The target was an ATP-grasp domain-containing protein from Bacillaceae, with the sequence: MNTPTVGILVGGLIYSGIKTNRSDLEQISFYEEACIQYGLCPCFFRLKDIKLETDQINALVKGDKGKYELKVITIPKIIHNRGLFFRNESKIKIKNLQKTGVIIFNDRNRYGKWGVHEILMKNEELQPHLPETKRASSLNFIEMLEKHKQLIIKPSGGSLGGGVVMVEKKDSELWEVCYNQKRESFANDWPDIIRKKVLNKNYIIQERIQLAQYQGSPFDLRVSVQKNGLGEWQVTGVVGKVAKIGNYVTNVAKGGTCKTLTELLSDYSNLDFKEVYQSIEDFSIKAVTELNKYFPNLADVGLDIGLTTEGFPMFIECNCRDLRITFKKAQMHEVWKATYTTPISYARYLFDSKII

The starting design was an 88-residue minibinder: MSKSQKIVESIDGDSDDGDLTYDTVIELARELLPAYQAAMESDKYDLLAFDDDDDFDGYDLSNPLFAFRVLAAYSDLREELYEAVASN

Computed backbone of the complex, before any changes:
């Protein structure tokens, strides 16, 4: 009797943490528990550990003494990718592995903001949830300045808020730009910071929508959306990140806190939890279903959204390698565990449905 | 190739990892942080937008701006490192 092995493909840092028993970002025990529940065995490996010529990997497997050991095993037929890859050689290696018939869900985990926006815009039911967005150009900037009181100019790809410029209308012919802790007013003569970014085709210009706040601080929501043991998309959990008091940016890494949706809605007597949650769920499922048309192996997604004061979800970004730690920080232990269990249940579904 | 370039490239898990650990990633990010901040404040180091995750392909990791962006985008940086970037 063979218990099938599911492969967990990880990046170098998570791999090193498993070897040294110092992994805070991936809860290995939850993979173990989920695999027991679904009649699977987990193994952990990097791209460099794959030997296609011999159909083998040198994987981390839990040994007889309860510690992870290196073992040479046959390449698993079902792989959950938790890694991000930036080198072309790495992406080619993943494609070559897939050509052997191996199923890798989330084989690609990073997407540009413009590309995601274009895909979501194809669904008319999603369009009200999308802030107006244009590629950067002088014409598009003029057009967007005429339409909106507040704009964000940001790179299409990037992280940690690098390159972000905010623009606010102060009067009919006067605007203010905010960047790098500086503020500068302008009219028809654009500051250099704006000209450089607006003329760079790899930037986007986006409407800045007024979103709900919690006790005067902005927040956004992380929505975990995953394929389950029936092969169907579900919302596994919703959690908020609240900015530190005095910050106008929702970057929770700067001393912010994590809150449940119930806590966040407590300031809004006009909002019903069930109605808001259903609205988030409906949007999230439609969004990932649209993305799935273009990324057929996508199965595990973290969406960042905001809410209007009426509880209407507004799309912010898509993170296909979801960092699940936010649920732990909000003390949502069962949801945190479910974010590991659900993808393993999907791996079981793939094993059973593929008759490989 | 420098030690820092080797560490950044090994994040994919497809190349030699050198001394890749949480501690070495955090130390490298802290070393790169001043250059990253200076680049964001300078017109020499404009942050280029990318349309998809392939935007990082082939860029020069000896440039502290790009090295830091790879660490931020493709590593699992610890919370205190993210806080340090956001606070400074």
């Amino acid at each position: 009797m063979n218990t099938p092995t599911v492969g967990i493909l990880v990046g170098g840092l998570i791999y090193s943490g498993i070897k040294t028993n110092r992994s805070d970002l991936e809860q290995i025990s939850f993979y173990e528990e989920a695999c027991i529940q679904y009649g699977l065995c987990p193994c952990f490996f990097r791209l460099k550990d794959i030997k296609l010529e011999t159909d083998q990997i040198n994987a981390l497997v839990k040994g007889d003494k309860g510690k992870y050991e290196l073992k040479v095993i046959t390449i698993p037929k079902i792989i959950h990718n938790r890694g991000l890859f930036f080198r072309n050689e790495s992406k080619i290696k993943i494609k070559n592995l897939q050509k052997t018939g191996v199923i890798i869900f989330n084989d690609r985990n990073r997407y540009g903001k413009w590309g995601v926006h274009e895909i979501l815009m194809k669904n008319e039911e999603l369009q009200p949830h999308l802030p107006e967005t244009k590629r950067a150009s002088s014409l598009n900037f003029i057009e967007m300045l005429e339409k909106h009181k507040q704009l964000i100019i940001k790179p299409s790809g990037g992280s940690l808020g690098g390159g972000v410029v905010m623009v606010e209308k102060k009067d009919s012919e006067l605007w203010e730009v905010c960047y790098n802790q500086k503020r500068e007013s302008f009219a028809n003569d654009w500051p250099d910071i704006i000209r450089k970014k607006v003329l760079n085709k790899n930037y986007i210009i986006q409407e800045r929508i007024q979103l709900a706040q919690y006790q005067g601080s902005p927040f956004d929501l992380r929505v975990s959306v995953q394929k389950n043991g029936l092969g169907e998309w579900q919302v596994t959990g919703v959690v908020g990140k609240v900015a530190k008091i005095g910050n106008y940016v929702t970057n929770v890494a700067k001393g912010g806190t994590c809150k449940t949706l119930t806590e966040l809605l407590s300031d809004y007597s006009n909002l019903d939890f069930k109605e808001v949650y259903q609205s988030i769920e409906d949007f999230s499922i439609k969004a990932v279903t649209e993305l799935n048309k273009y990324f057929p192996n996508l199965a595990d997604v973290g969406l960042d959204i905001g809410l209007t004061t009426e509880g209407f979800p507004m799309f912010i970004e898509c993170n296909c390698r979801d960092l699940r730690i936010t649920f732990k920080k909000a003390q949502m232990h069962e949801v945190w565990k479910a974010t590991y269990t659900t993808p393993i249940s999907y791996a079981r579904y793939l094993f059973d449905s593929k008759i490989i | 190739m420098s030690k820092s370039q080797k560490i950044v490239e090994s994040i994919d898990g497809d190349s030699d990892d050198g001394d890749l650990t949480y501690d070495t990633v955090i130390e490298l990010a802290r070393e790169l942080l001043p250059a990253y901040q200076a680049a964001m404040e300078s017109d020499k180091y404009d942050l280029l937008a990318f349309d998809d995750d392939d935007d990082f392909d082939g860029y020069d990791l000896s440039n502290p701006l790009f090295a830091f962006r790879v660490l931020a985008a493709y590593s699992d940086l610890r919370e205190e490192l993210y806080e340090a970037v956001a606070s400074n």

The site consisted largely of target loops, rich in arginine and lysine, with nonpolar surfaces at Leu84, Phe85, Phe86, Leu160 and Tyr203. Structures and effects alike were computed rather than measured, each effect by comparing predicted interfaces. Every design was made from, and compared with, the working design, meaning the best so far.

With Y74W + A86D, predicted affinity was far lower than for the starting design. Binder Tyr74, in a loop, had rested against target Leu84, and binder Ala86, in helix 5, had touched target Lys254 and hydrogen-bonded to it through the backbone. The variant could not be placed reliably, so the contacts did not reveal the cause. Neither mutation was kept.

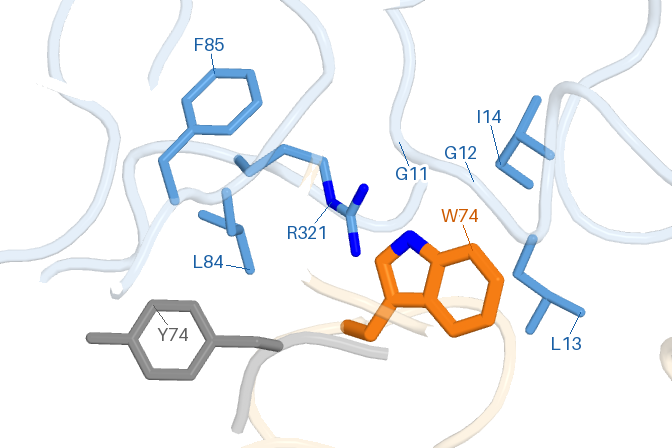
Y74W overlaid on the earlier pose, with the old side chain gray, the new one orange, and target residues including Leu84, Phe85 and Arg321 blue. Only one of the repeated predictions is pictured each time, with dashes for its possible hydrogen bonds; a bond that most other predictions lack is treated as absent in the text.

G13A + F50Y + Y74L was computed to be strongly unfavorable and was discarded. Binder Gly13 had formed backbone hydrogen bonds with target Leu47 and Lys48, as binder Phe50 had with target Gly157. Alanine may have restricted a loop conformation open to glycine, but no dependable pose emerged, and the three loop mutations could not be separated.

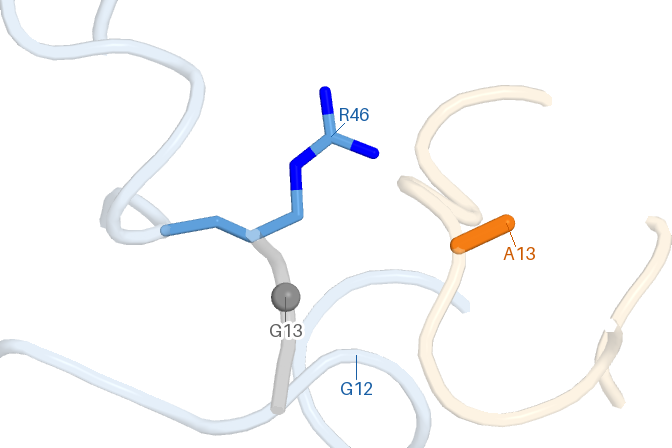
G13A overlaid on the earlier pose, beside target Gly12 and Arg46.

The design carrying A49F + S87Y was predicted to bind much worse. Binder Ala49 had lain against target Tyr203, its backbone bonded to target Asn202, while binder Ser87 in helix 5 had only grazed target Lys254. A phenyl ring may have been too large for loop position 49, although the variant's placement was too uncertain to show this. The working design was unchanged.

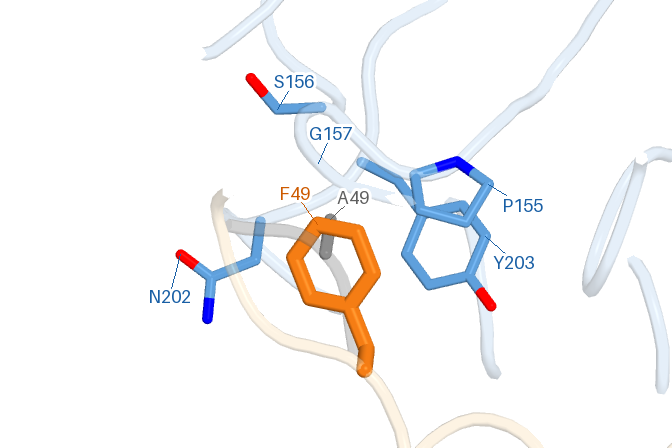
A49F overlaid on the earlier pose, near target Pro155, Asn202 and Tyr203.

The predicted effect of D53Y + L77P was negative, and the pair was dropped. Tyrosine removed the salt bridge from binder loop residue Asp53 to target Arg108. Binder Pro77 gained contact with target Leu25 and Leu323, but its neighbor Asp76 lost a salt bridge to target Arg321. Lost charge pairing, perhaps with distortion of helix 5 by proline, probably outweighed the new packing.

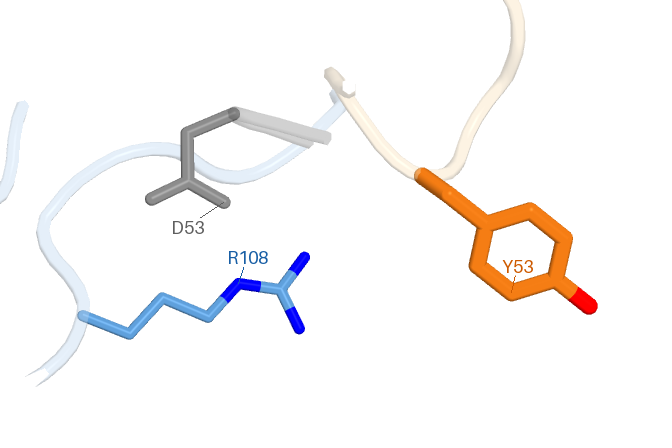
D53Y beside target Arg108, with the old binder overlaid on the new pose.

After L48R + Y74P + V85I, the modelled interface deteriorated sharply. Binder Leu48 in helix 3 had made no lasting target contact, whereas binder Tyr74 and Val85 had met target Leu84 and Leu160, respectively. With no trustworthy pose, the loss remained unexplained, and the mutations were set aside.

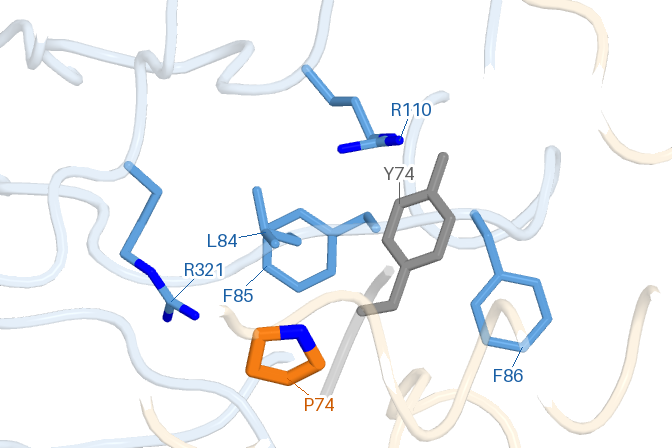
Y74P overlaid on the earlier pose, near target Leu84, Phe86 and Arg110.

D12F + A73S left predicted affinity about the same and was not adopted. Binder Asp12 in helix 1 had hydrogen-bonded to target Ser90 and the backbone of target Phe86 and Arg87. Phenylalanine cannot make those bonds and instead lay against target Leu84 and Phe86, while binder Ser73 made only marginal contact. The binder shifted, losing the backbone bonds of its Gly13 but pairing its Glu9 with target Arg87, so gains may have offset losses.

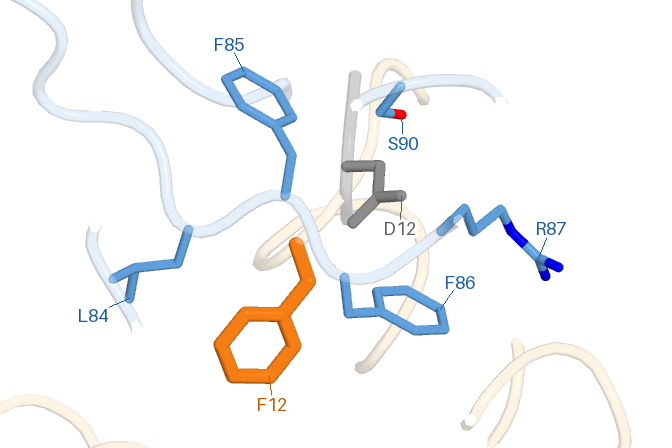
D12F among target Leu84, Phe85, Phe86, Arg87 and Ser90.

V70A + L77Q + E79I lowered predicted affinity and was not retained. Binder Ala70 still reached target Phe86, and position 77 gave up only a faint contact. Binder Ile79 traded the glutamate's salt bridge with target Lys329 for contact with target Ala253, and binder Asp76 lost its bridge to target Arg321. This suggested that helix 5 benefited from pairing acids with the target's basic residues.

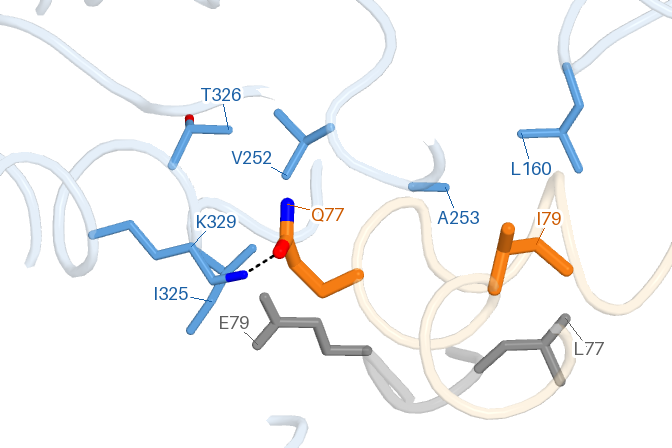
E79I and L77Q with target Ala253, Ile325 and Lys329, the old binder overlaid on the new pose.

For L20A + T21P + L61Q, the predicted effect was strongly negative. In the binder's loops, Leu20 had contacted target Gly12 and Ser16, Thr21 had brushed target Leu13 and Ser16, and Leu61 had lacked a stable target partner. Removing leucines and adding proline may have disturbed the binder's own structure, but there was no reliable complex to inspect. The starting design was kept.

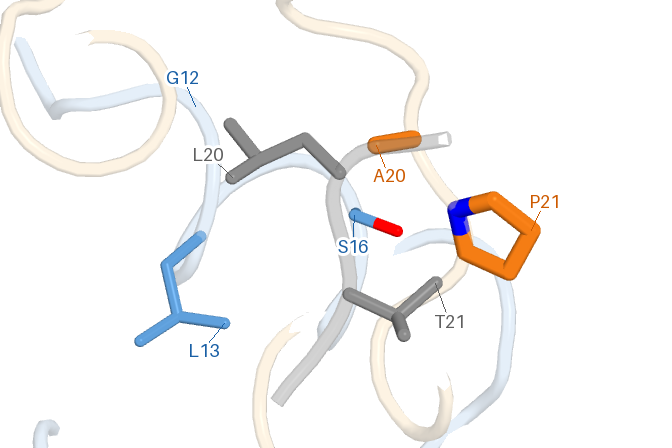
L20A and T21P beside target Gly12, Leu13 and Ser16.

Y74P + S87N was predicted to bind far worse and was discarded. The replaced residues had touched target Leu84 and, lightly, target Lys254; the new contacts could not be established. Both designs containing Pro74 had fared very poorly, consistent with a loop intolerant of proline, though that mutation was not isolated.

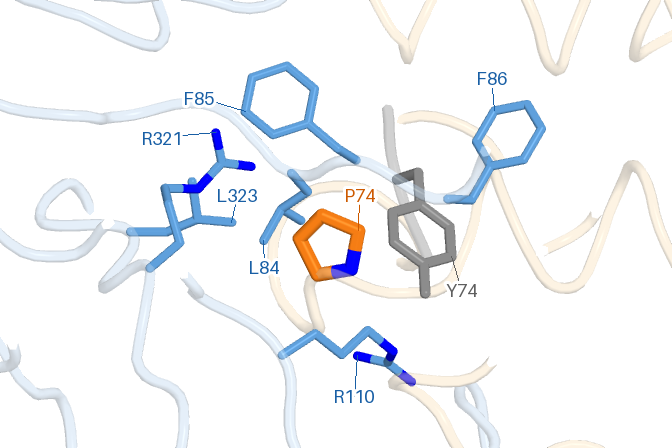
Y74P overlaid on the earlier pose, with target Leu84, Arg321 and Leu323.

D12E + Y82Q was computed to be favorable and became the working design. Binder Glu12 preserved the aspartate's hydrogen bonds to target Phe86, Arg87 and Ser90 and added a salt bridge to that arginine, plausibly through its longer reach. Binder Glu9 also paired with target Arg87, and binder Gln82 maintained the contact with target Leu160. The contacts pointed toward position 12, but the gain could be assigned only to the pair.

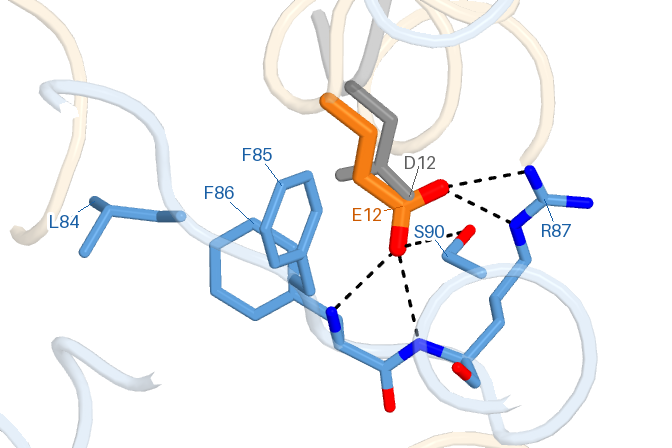
D12E with target Phe85, Phe86, Arg87 and Ser90.

With A73S + Y74D + R78L, the modelled interface improved, and all three mutations were carried forward. Binder Arg78 had touched target Leu323 but sat close to target Arg222. Leucine only skimmed target Ser159 and Leu160, so any benefit probably came from relieving charge repulsion. Binder Asp74 retained contact with target Leu84 while losing those the tyrosine had by then made with target Phe86 and Gly158; its charge may have suited the basic surroundings. Binder Ser73 touched the target only lightly.

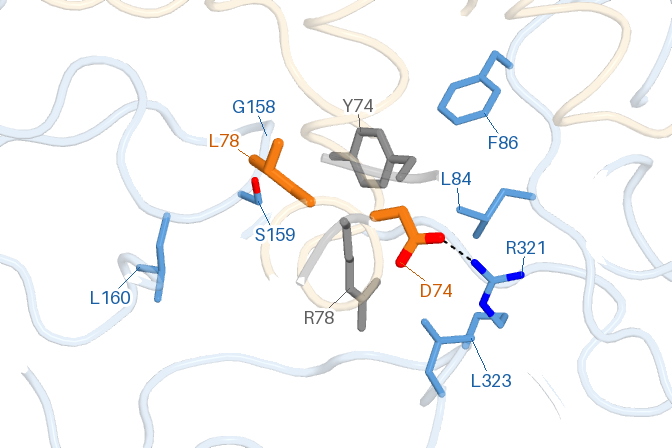
Y74D and R78L near target Leu84, Leu160, Arg321 and Leu323.

Predicted affinity was higher with A49V + F56I, which joined the working design. Binder Val49 kept the alanine's contacts and also nestled against target Pro155 and Asn202. Given the earlier result with phenylalanine, this spot may accept only a modest increase in size. Binder Ile56 gave up contact with target Arg110 but lay against target Phe86 and Arg87, forming a backbone hydrogen bond with the former. Either mutation could have contributed.

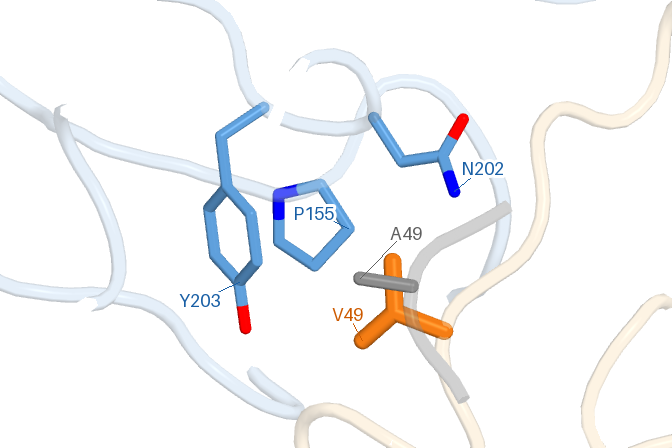
A49V beside target Pro155, Asn202 and Tyr203.

L20M + D46N had a negative predicted effect and was dropped. Binder position 20 was peripheral with either side chain. In helix 3, binder Asn46 hydrogen-bonded to target Lys197 and Tyr203 but lacked the aspartate's salt bridge to the lysine. A neutral amide thus seemed a poor substitute for the charge, although packing also changed elsewhere.

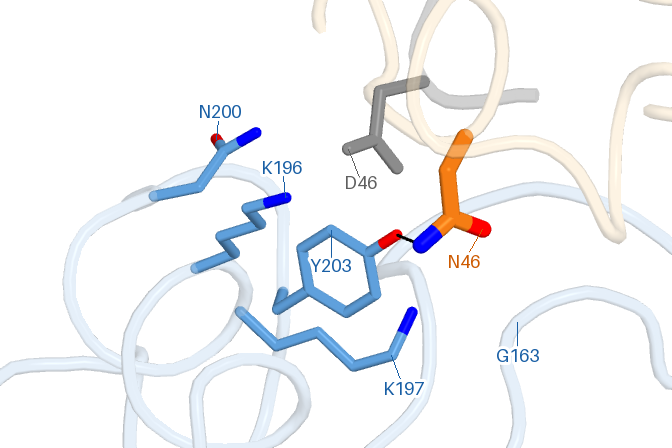
D46N near target Lys196, Lys197 and Tyr203.

The design with E12F + Y45E was predicted to bind worse and was not kept. Binder Phe12 exchanged the glutamate's hydrogen bonds and salt bridge for contact with target Leu84 and Phe86. As before, the pose moved and binder Gly13 lost its backbone bonds. Binder position 45 left target Gly162 and Gly163 to bond with target Tyr179 and Lys197. Phenylalanine may have cost more here because glutamate had offered more than aspartate, but the accompanying mutation also differed.

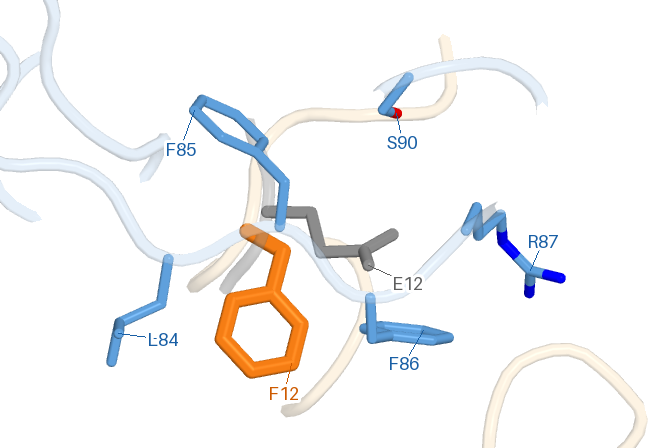
E12F among target Leu84, Phe86, Arg87 and Ser90.

S15R + D51N + I56Y was computed to be unfavorable, leaving the working design in place. Binder Asn51 lost the aspartate's salt bridge to target Arg135 and hydrogen bond to target Ser156. Binder Tyr56 still touched target Phe86 but without the backbone bond, and binder Arg15 lay at the fringe, by target Arg46 and Lys48. The lost polar bonds offered the likeliest explanation.

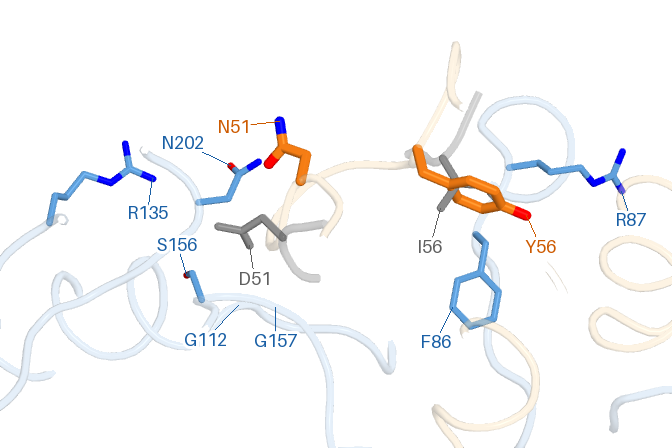
D51N and I56Y with target Phe86, Arg87, Arg135 and Ser156.

The best design overall carried D12E + A49V + F56I + A73S + Y74D + R78L + Y82Q. It was predicted to bind far better than the starting design, and its interface was modelled with confidence.

Its sequence was: MSKSQKIVESIEGDSDDGDLTYDTVIELARELLPAYQAAMESDKYDLLVFDDDDDIDGYDLSNPLFAFRVLASDSDLLEELQEAVASN

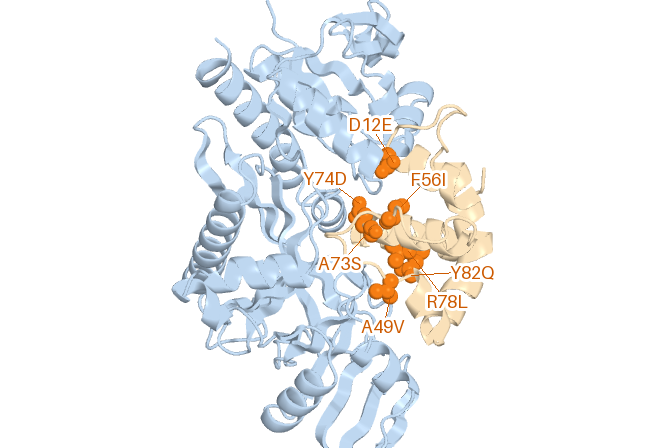
The whole final complex, with the target pale blue, the binder pale orange and the mutated side chains as orange spheres.

Overall, the predictions favored an acidic binder matched to this basic site. Binder Glu12 bonded to the target's Phe86 to Ser90 segment, with binder Glu9 and Asp14 also engaging target Arg87. Binder Asp46, Asp51 and Asp53 paired with target Lys197, Arg135 and Arg108, respectively. In the final model, binder Asp74, Asp76 and Glu79 likewise paired with target Arg321, Arg222 and Lys241, and binder Glu80 and Glu83 with target Lys329.

Between these charges, the predictions favored medium-sized nonpolar side chains: binder Val49 against target Pro155 and Tyr203, and binder Ile56 and Val70 against target Phe86. They also favored an uncharged residue at binder position 78 and retention of glycine at 13. Designs fared worse in prediction when they removed the acid at binder position 46, 51, 53 or 79, introduced an aromatic ring at 49 or 56, or placed proline at 21, 74 or 77. Because mutations always came in groups, these preferences for individual positions remained inferences.